A protein surface that mixes greasy side chains with serines and exposed backbone poses a chemical problem: a partner must cover the nonpolar parts while replacing the hydrogen bonds that the polar parts make with water. Here that surface belongs to a flavin reductase from Actinomycetes, and the partner is a helical minibinder of 71 residues. Every structure and binding effect described here is predicted by computation, not measured.

The target sequence, possibly one domain of the enzyme: MSSTADSFKAAFRHHPSGVAVITLDSTTGPVALTASSVFSVSAEPPMLVFSVAKMASASQPLHESSDIVVHLISVDQIDLAKLCAQRGADRFAGDVWTWSRYETGEPFFDAPAVRLRCRVTERVEAGASTLIVGEVLDIYISDDADAQAPLVYHDREWHRLDDGSVL

The starting binder: DDNEDEFERLKRKLIAALAAKDAPAVRDALQEMLSFLIERRDRFSDGEYRAFLKEAAEYLAEYLDLLGFNQ

Backbone model:
């Protein structure tokens, strides 16, 4: 029997979202996670918000480190987004998805065309999740960012936007 | 006060969007609520800010659960 809550969740799966990969360092090495909703909440100062499940492996590192990188993911990096969402995966093997570190220590992947180096300013507990507020300190946008098709998550599927999607 | 009144207005907007099952409106209301709090951080006492932000964080968690991502 489907509950009202189940019907409500089914309705909201029709709402698409963008995809991000978030990276940070930890005492046991680099950490990554995939997130579906990063909110841009201020332009001056530039601020963003996302949420992480407390059960996620990245939850404890996010309480310990304030230096993070938010990568906005295009279709070209769909396998990176899937990798960083997969439990137990070696996200930093470095053979397919090369990565480096900023001087402040936080890891980042080379391939995403847009990445934001951020400082966490607030961590707010909310049931089974933690809300993270970050201030953007540095913005990297590669020369070919406009040529990369955005990756969209919708109804538990991955989708691309391209010139044929324009209305 | 003015901050509490505006937060309650934004909360009512969010609740109405949830009741209407209007996912874009829920997302927009969350965006507005989060931006209101974060852009005006200096206008709140620490206790007031934390309480409002905690409430907004609970709504964000509910929204993400409805989408079926980040679980």
């Amino acid at each position: 029997m489907s509950s009202t809550a189940d019907s409500f969740k089914a309705a909201f799966r029709h709402h698409p979202s963008g995809v991000a990969v978030i990276t940070l360092d930890s005492t046991t090495g680099p950490v990554a996670l995939t997130a579906s909703s990063v909110f841009s909440v201020s332009a001056e100062p530039p601020m963003l918000v996302f949420s992480v499940a407390k059960m996620a492996s990245a939850s404890q590192p996010l309480h310990e480190s304030s230096d993070i990188v938010v990568h906005l993911i295009s279709v070209d990096q769909i396998d990176l987004a899937k990798l960083c969402a997969q439990r137990g995966a070696d996200r930093f093997a470095g053979d397919v998805w090369t990565w480096s570190r900023y001087e402040t220590g936080e890891p980042f992947f080379d391939a995403p065309a847009v990445r934001l180096r951020c400082r966490v300013t607030e961590r707010v507990e909310a049931g089974a999740s933690t809300l993270i507020v970050g201030e953007v300190l540095d913005i990297y946008i590669s020369d070919d960012a406009d040529a990369q098709a955005p990756l969209v998550y919708h109804d538990r599927e991955w989708h691309r936007l391209d010139d044929g999607s324009v209305l | 006060d003015d901050n509490e009144d505006e937060f309650e207005r934004l909360k009512r907007k969010l609740i109405a969007a949830l009741a209407a099952k209007d996912a874009p409106a829920v997302r927009d209301a969350l965006q507005e609520m989060l931006s209101f709090l974060i852009e005006r951080r200096d206008r709140f006492s620490d206790g007031e800010y934390r309480a409002f932000l905690k409430e907004a964080a609970e709504y964000l968690a509910e929204y993400l659960d409805l989408l079926g991502f980040n679980q």

Each round mutates the template, the best design so far, and is judged against it. Mutations are always in the binder.

Round 1 makes p.Leu53Met + p.Phe69His. Leu53, in binder helix 3, rests on target Glu122 and Val124, and Phe69, in the tail, covers target Thr34, Ala35, Ser36 and Tyr153. The variant scores above the starting design and becomes the template. Met53 keeps only Val124 and His69 merely grazes Ser36, while binder Tyr49 gains a hydrogen bond to Glu122. With more contact lost than gained, the improvement has no evident explanation.

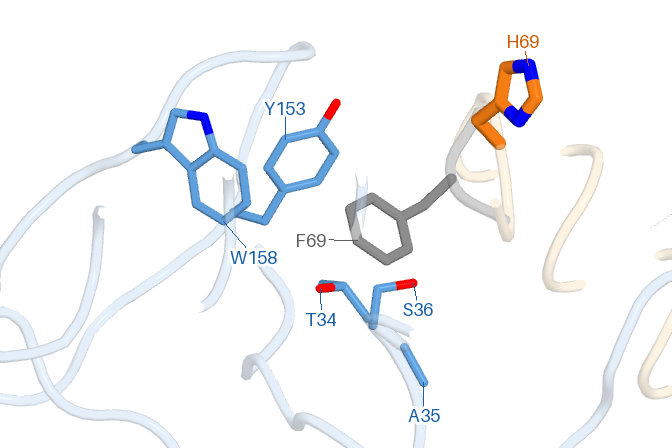
p.Phe69His beside target Thr34, Ser36 and Tyr153, with the old side chain in gray, the new in orange and target residues in blue. Only one of the repeated predictions is pictured each time, with dashes for its possible hydrogen bonds; the text counts only contacts that most of the models share.

Round 2 tries p.Gln31His + p.Ala57Gly. Gln31, in helix 2, touches target Phe39 and hydrogen-bonds to the Ser40 backbone; Ala57, in helix 3, sits against target Val124 and Leu131. By the model, this design is far less likely to bind, and it cannot be placed reliably. Histidine may miss the backbone bond, or glycine may loosen the helix and leave a gap.

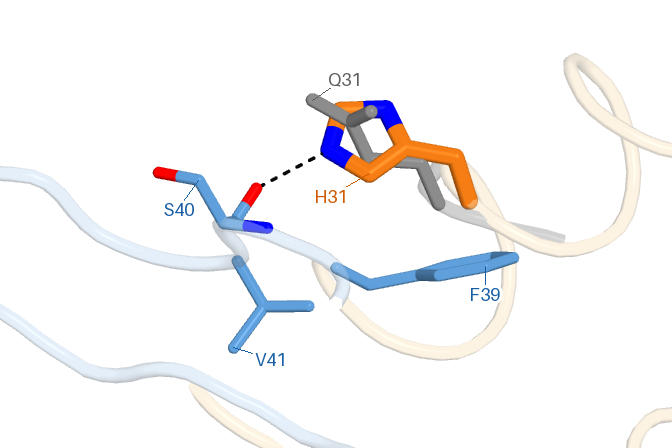
p.Gln31His with target Phe39, Ser40 and Val41.

In round 3, p.Arg27Phe + p.Leu67Glu replaces a helix 2 arginine lying on target Phe39 and a helix 3 leucine touching target His15. The result scores far below the template. The binder shifts, with Phe27 against target Phe12, His15 and Phe39, and Glu67 only brushing Thr34, Ala85 and Tyr153. A poorly partnered charge at 67 could be costly, although the new ring may share the blame.

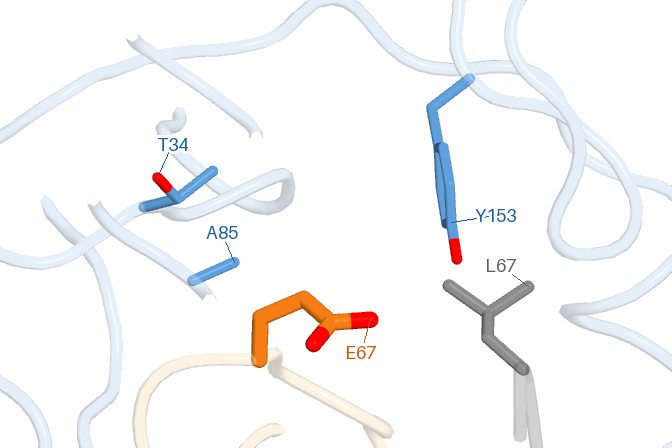
p.Leu67Glu near target Thr34, Ala85 and Tyr153, with the old binder laid onto the new pose.

Round 4 combines p.Glu39Arg + p.Ala57Phe. Glu39, in helix 2, contacts target Ser42, and Ala57 faces target Val124 and Leu131. Binding becomes far less likely in the model, which finds no dependable arrangement. A phenyl ring plausibly overfills the space that a methyl group occupied, though the arginine is not tested alone.

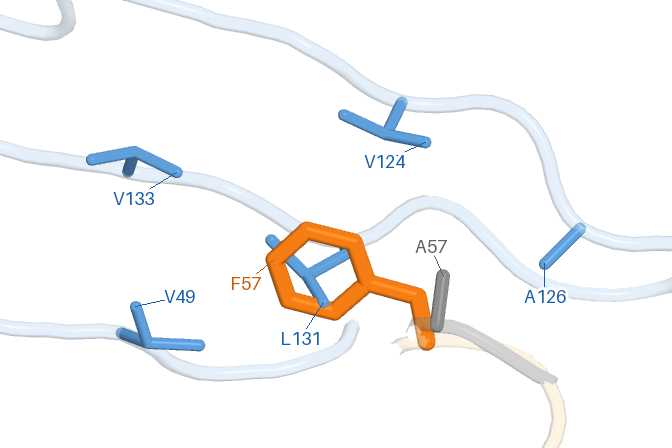
p.Ala57Phe among target Val124, Leu131 and Val133, with the variant laid onto the earlier pose.

Round 5 applies p.Arg27Lys + p.Leu67His to the residues touching target Phe39 and His15, respectively. It scores below the template. Lys27 reaches both of those residues, and His67 meets target Phe12 and bonds to its backbone. Binder Leu34 loses target Val41, so the new polar contact may not repay lost nonpolar packing.

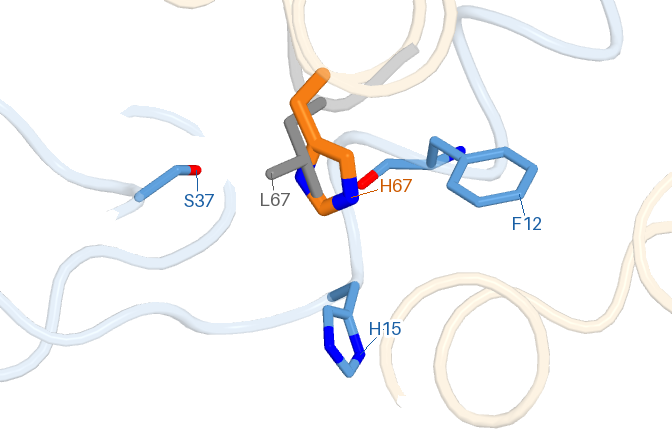
p.Leu67His with target Phe12, His15 and Ser37.

Round 6 brings p.Glu39Lys + p.Asp65Ser. Glu39 lies against target Ser42, and Asp65, in helix 3, forms a salt bridge with target Lys9. The design scores about level with the template, which stays. Lys39 still meets Ser42, while Ser65 has no lasting partner. Apparently neither the salt bridge nor a negative charge at 39 is essential.

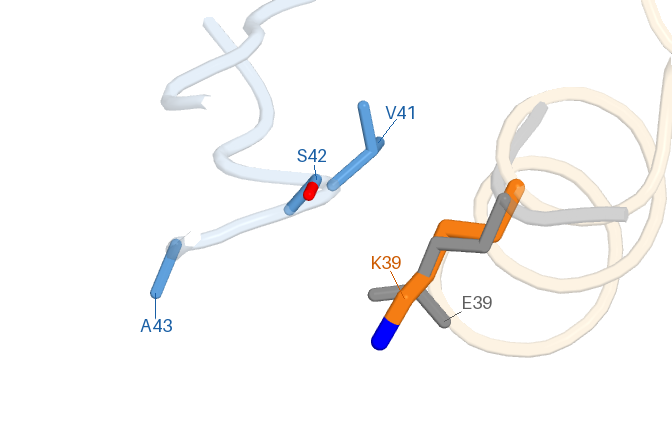
p.Glu39Lys with target Val41, Ser42 and Ala43.

Round 7 alters the start of helix 2 with p.Ala23Phe + p.Pro24Asn. Both old residues touch target His15, and Ala23 also touches Phe12. The model finds binding about as likely as before, and the template is kept. Phe23 lies against target His154 and Asn24 loses contact, suggesting that the original contacts here are replaceable.

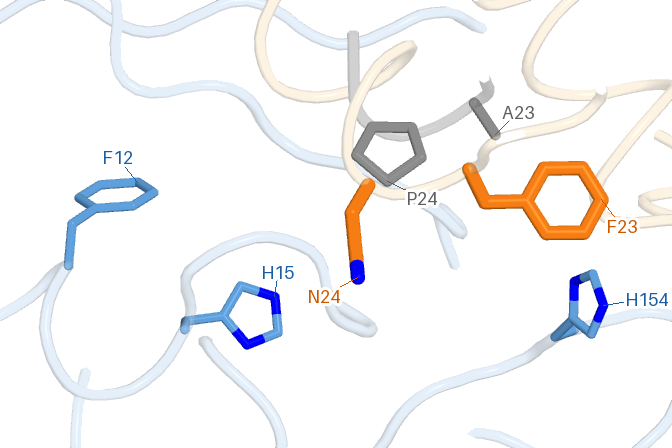
p.Ala23Phe + p.Pro24Asn with target Phe12, His15 and His154.

In round 8, p.Arg27His + p.Leu67Ile again changes the partners of target Phe39 and His15. The variant scores on a par with the template and is not adopted. His27 holds on to Phe39, and Ile67 makes a backbone-to-backbone hydrogen bond with target Asp155. Keeping a polar residue at 27 and an aliphatic one at 67 may be what makes this pair tolerable.

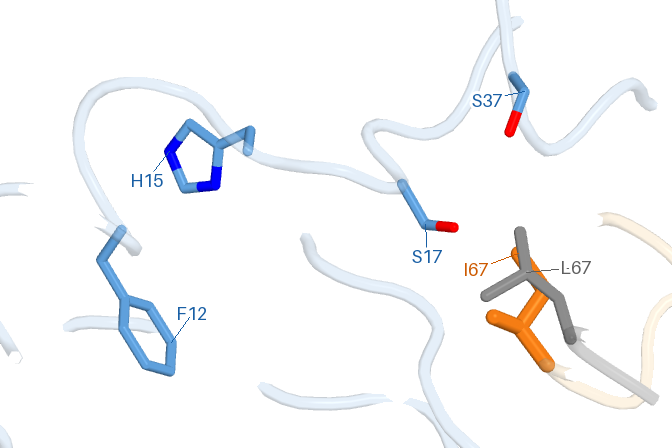
p.Leu67Ile with target Phe12, His15, Ser17 and Ser37.

Round 9 introduces p.Ala23Ile + p.Leu30Trp in helix 2, where Ala23 meets target Phe12 and His15 and Leu30 leans on target Phe39. The design falls far below the template, with no trustworthy placement. Since position 23 has already accepted phenylalanine, crowding by Trp30 is the likelier cause, though branched isoleucine is not cleared.

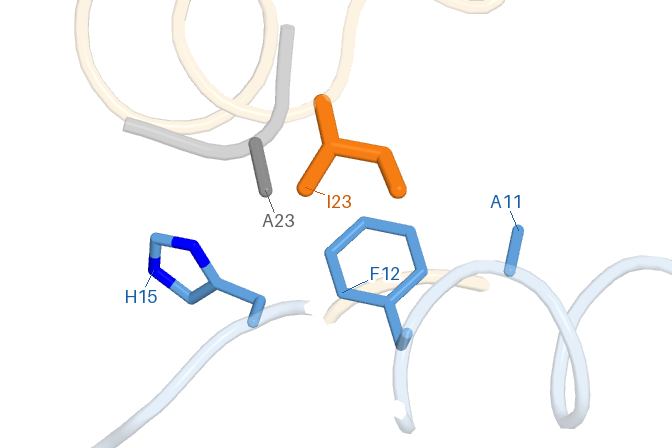
p.Ala23Ile with target Ala11, Phe12 and His15.

Round 10 makes p.Glu58Leu + p.Leu64Gln in helix 3. Glu58 touches target Ala126, and Leu64 skims target Ser37 and Ser51. By the model, this variant is more likely to bind, and it becomes the template. Leu58 stays on Ala126, and Gln64 lightly meets Ser36 as well as the other two serines. Binder Arg27 gains target Ser17 and a hydrogen bond to the Pro16 backbone. An amide probably suits a cluster of hydroxyls better than leucine does, but either mutation could contribute.

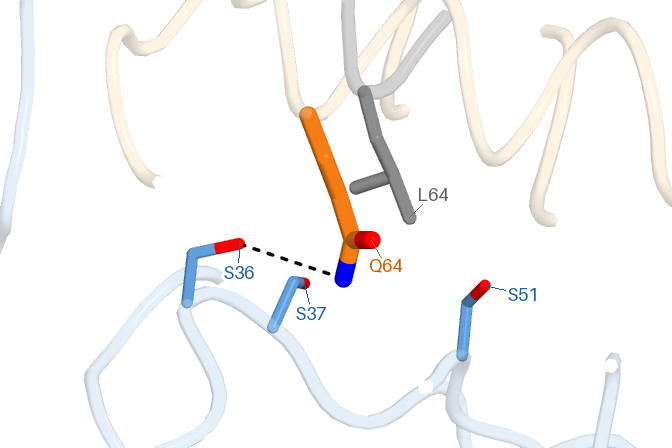
p.Leu64Gln with target Ser36, Ser37 and Ser51.

Round 11 tests p.Arg27Glu + p.Ser35Asp + p.Ala57Arg. Arg27 bonds to the backbone of target Pro16 and Val38 and touches Ser17 and Phe39; Ser35, in helix 2, bonds to the target Val41 backbone; Ala57 contacts target Leu131. It scores far below the template, and its position on the target is uncertain. Carboxylates cannot donate hydrogen bonds as the old side chains could, and Arg57 would push a bulky charge into a nonpolar patch.

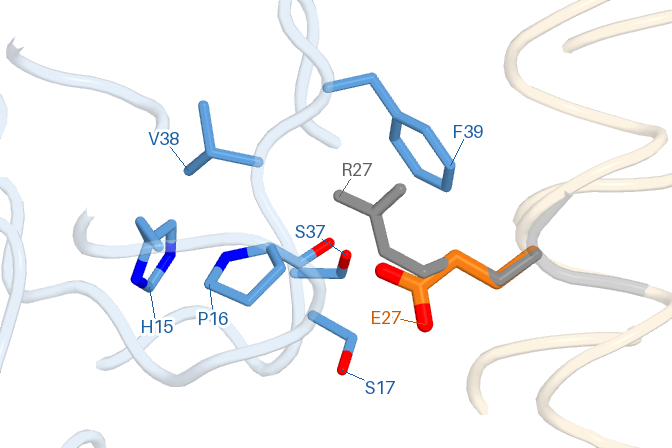
p.Arg27Glu near target Pro16, Ser17, Val38 and Phe39, with the variant laid onto the earlier pose.

Round 12 carries p.Leu60Gln + p.Leu67Tyr + p.Gly68Arg. Leu60, in helix 3, nestles against target Phe39, Phe50, Ser51 and Leu131. The backbone of Leu67 bonds to target Asp155 and Arg156, and that of Gly68, in the tail, to Tyr153. The model rates binding far less likely. The binder moves: Gln60 keeps only Phe39 and Leu131, Tyr67 reaches target Phe12, His15, Ser17, Ser36 and Tyr153, and Arg68 finds no regular partner. Tyrosine's many contacts seem not to offset a polar group in the greasy center and the lost backbone bonds.

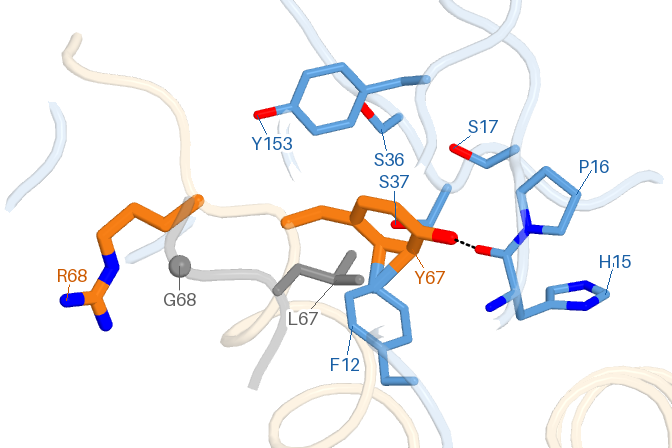
p.Leu67Tyr + p.Gly68Arg with target Phe12, His15, Ser17, Ser36 and Tyr153.

Round 13 is p.Arg27Gly + p.Glu39Asp + p.Leu58Met. Arg27 spans target Pro16, Ser17, Val38 and Phe39, Glu39 touches target Ser42, and Leu58 touches target Ala126. This combination lands far below the template. Asp39 bonds to Ser42 and Met58 keeps Ala126, but Gly27 hardly reaches Phe39. Removing that side chain, and probably weakening the helix, looks like the main cost.

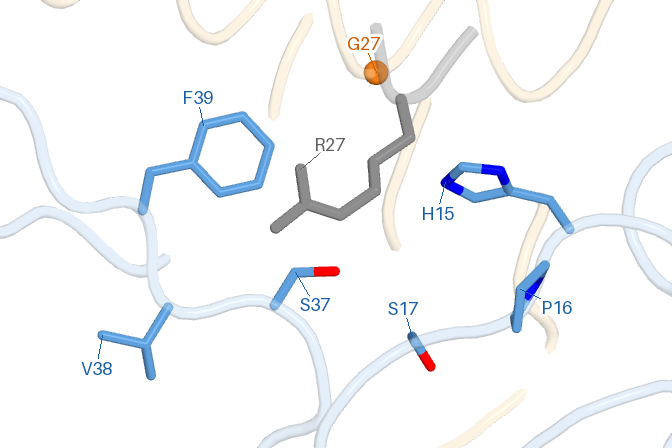
p.Arg27Gly with target Pro16, Ser17, Val38 and Phe39.

Round 14 joins p.Gln31Leu + p.Ala57Phe + p.Gln64Arg. Gln31 bonds to the target Ser40 backbone, Ala57 meets target Leu131, and Gln64 skims target Ser36, Ser37 and Ser51. The variant is far less likely to bind, by the model, and no convincing complex emerges. Leucine cannot make the glutamine's bond, and Phe57 may again be too large.

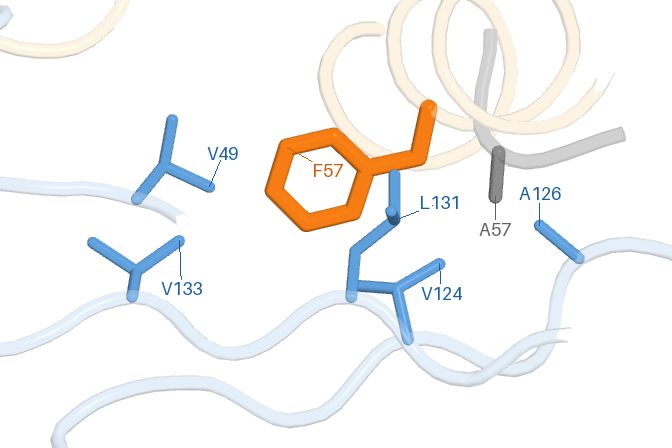
p.Ala57Phe with target Val49, Val124, Leu131 and Val133.

Round 15 makes p.Ala23Gly + p.His69Pro. In the current template, Ala23 grazes target His154, and His69 lies over target Thr34, Ala35, Ser36 and Tyr153. The design scores far below it. Gly23 has only faint contacts, Pro69 touches Tyr153 and Trp158, and binder Arg27 loses both bonds to the target backbone. Altered backbone flexibility at either position may unsettle the fit.

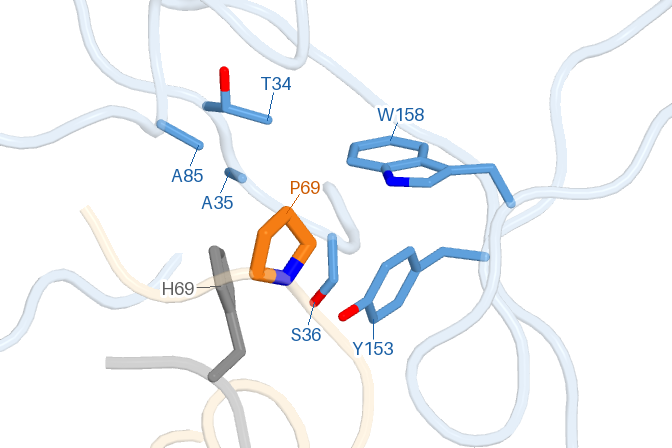
p.His69Pro with target Thr34, Ser36, Tyr153 and Trp158.

Round 16 pairs p.Glu39Gln + p.Leu67Ile. Glu39 contacts target Ser42, and the Leu67 backbone bonds to target Asp155 and Arg156. The pair scores above the template and replaces it. Ile67 preserves those bonds, while Gln39 adds one to the target Val41 backbone as binder Ser35 loses its own. An amide can donate a hydrogen bond where a carboxylate cannot, which may help, though neither mutation is isolated.

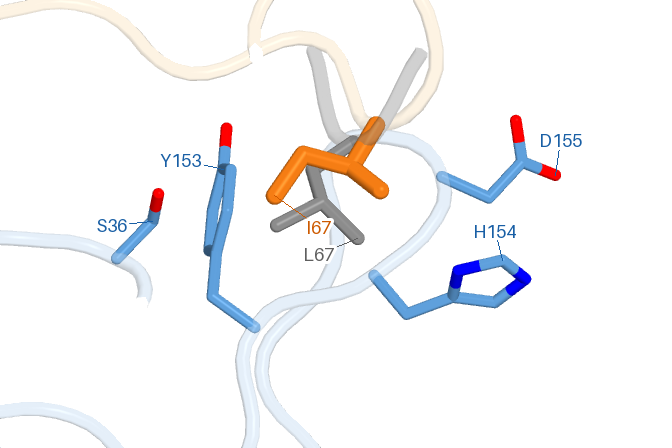
p.Leu67Ile with target Ser36, Tyr153, His154 and Asp155.

In round 17, p.Leu58Glu + p.Gln64Glu changes the leucine on target Ala126 and the glutamine close to target Ser36 and Ser51. The predicted chance of binding hardly moves, so the template stands. Glu58 only brushes Ala126, but Glu64 hydrogen-bonds to Ser36, and binder Lys54 to the target Glu125 backbone. Gains and losses may cancel.

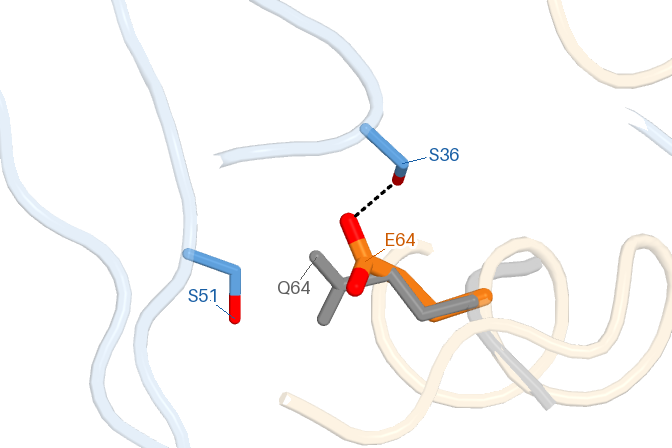
p.Gln64Glu with target Ser36 and Ser51.

Round 18 makes p.Ala23Ser + p.Ala61Glu + p.His69Phe. Ala23 and helix 3's Ala61 only just reach target His154 and Ser129, respectively, and His69 touches target Ala35 and Ser36. The model finds this design more likely to bind, and it is the new template. Ser23 hydrogen-bonds to His154. Glu61 lies along target Gly127 and Ala128, bonding to the Ala128 and Ser129 backbone and the Ser129 hydroxyl. The restored Phe69 contacts target Thr34, Ser36, Tyr153 and Trp158. Each side chain plausibly suits its surroundings, so the credit cannot be divided.

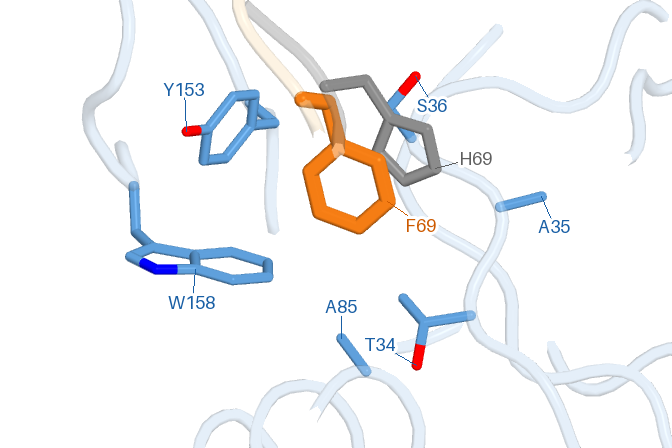
p.His69Phe with target Thr34, Ser36, Tyr153 and Trp158.

Round 19 tries p.Pro24Phe + p.Arg41Lys + p.Gly47Glu. Pro24 rests on target His154, while Arg41 in helix 2 and Gly47 in helix 3 have no consistent target contact. The variant scores much the same as the template and is set aside. Phe24 keeps His154, Lys41 forms a salt bridge with target Glu122, and Glu47 stays unpartnered. An exposed salt bridge often yields little because water competes for both charges.

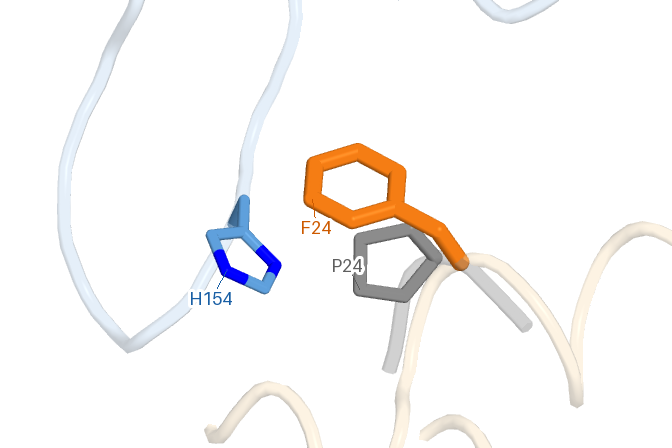
p.Pro24Phe with target His154.

The best design is therefore that of round 18, which scores far above the starting binder and has a confidently predicted interface. It carries p.Ala23Ser + p.Glu39Gln + p.Leu53Met + p.Glu58Leu + p.Ala61Glu + p.Leu64Gln + p.Leu67Ile.

Its sequence: DDNEDEFERLKRKLIAALAAKDSPAVRDALQEMLSFLIQRRDRFSDGEYRAFMKEAALYLEEYQDLIGFNQ

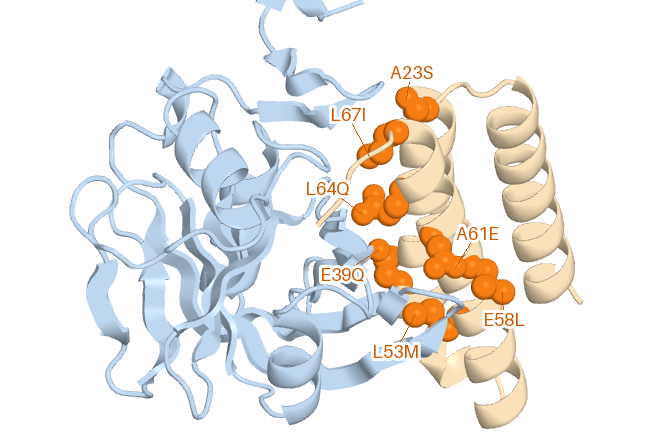
The final complex, with the target in pale blue, the binder in pale orange and side chains that differ from the start as orange spheres.

For this target, the predictions favor a nonpolar center on the strands. Binder Leu30, Leu34 and Leu60 gather around target Phe39, Ile38 covers target Val41, Met47 and Val133, and Met53 and a small Ala57 face target Val124. Around that center they favor hydrogen-bonding side chains: binder Gln31 and Gln39 for the backbone of target Ser40 and Val41, Ser23 for target His154, Glu61 for the loop leading into target Ser129, and Gln64 for target Ser36. Position 27 does best with arginine or histidine against target Phe39, and the far end of the binder with an aliphatic residue at 67 and a ring at 69 near target Tyr153.

The predictions disfavor designs with anything tried in place of Ala57 or Gln31, with tryptophan at 30 or glutamine at 60, with glycine in the contact helices, or with proline at 69. Because these mutations all came in combinations, each is a suspect rather than a proven cause.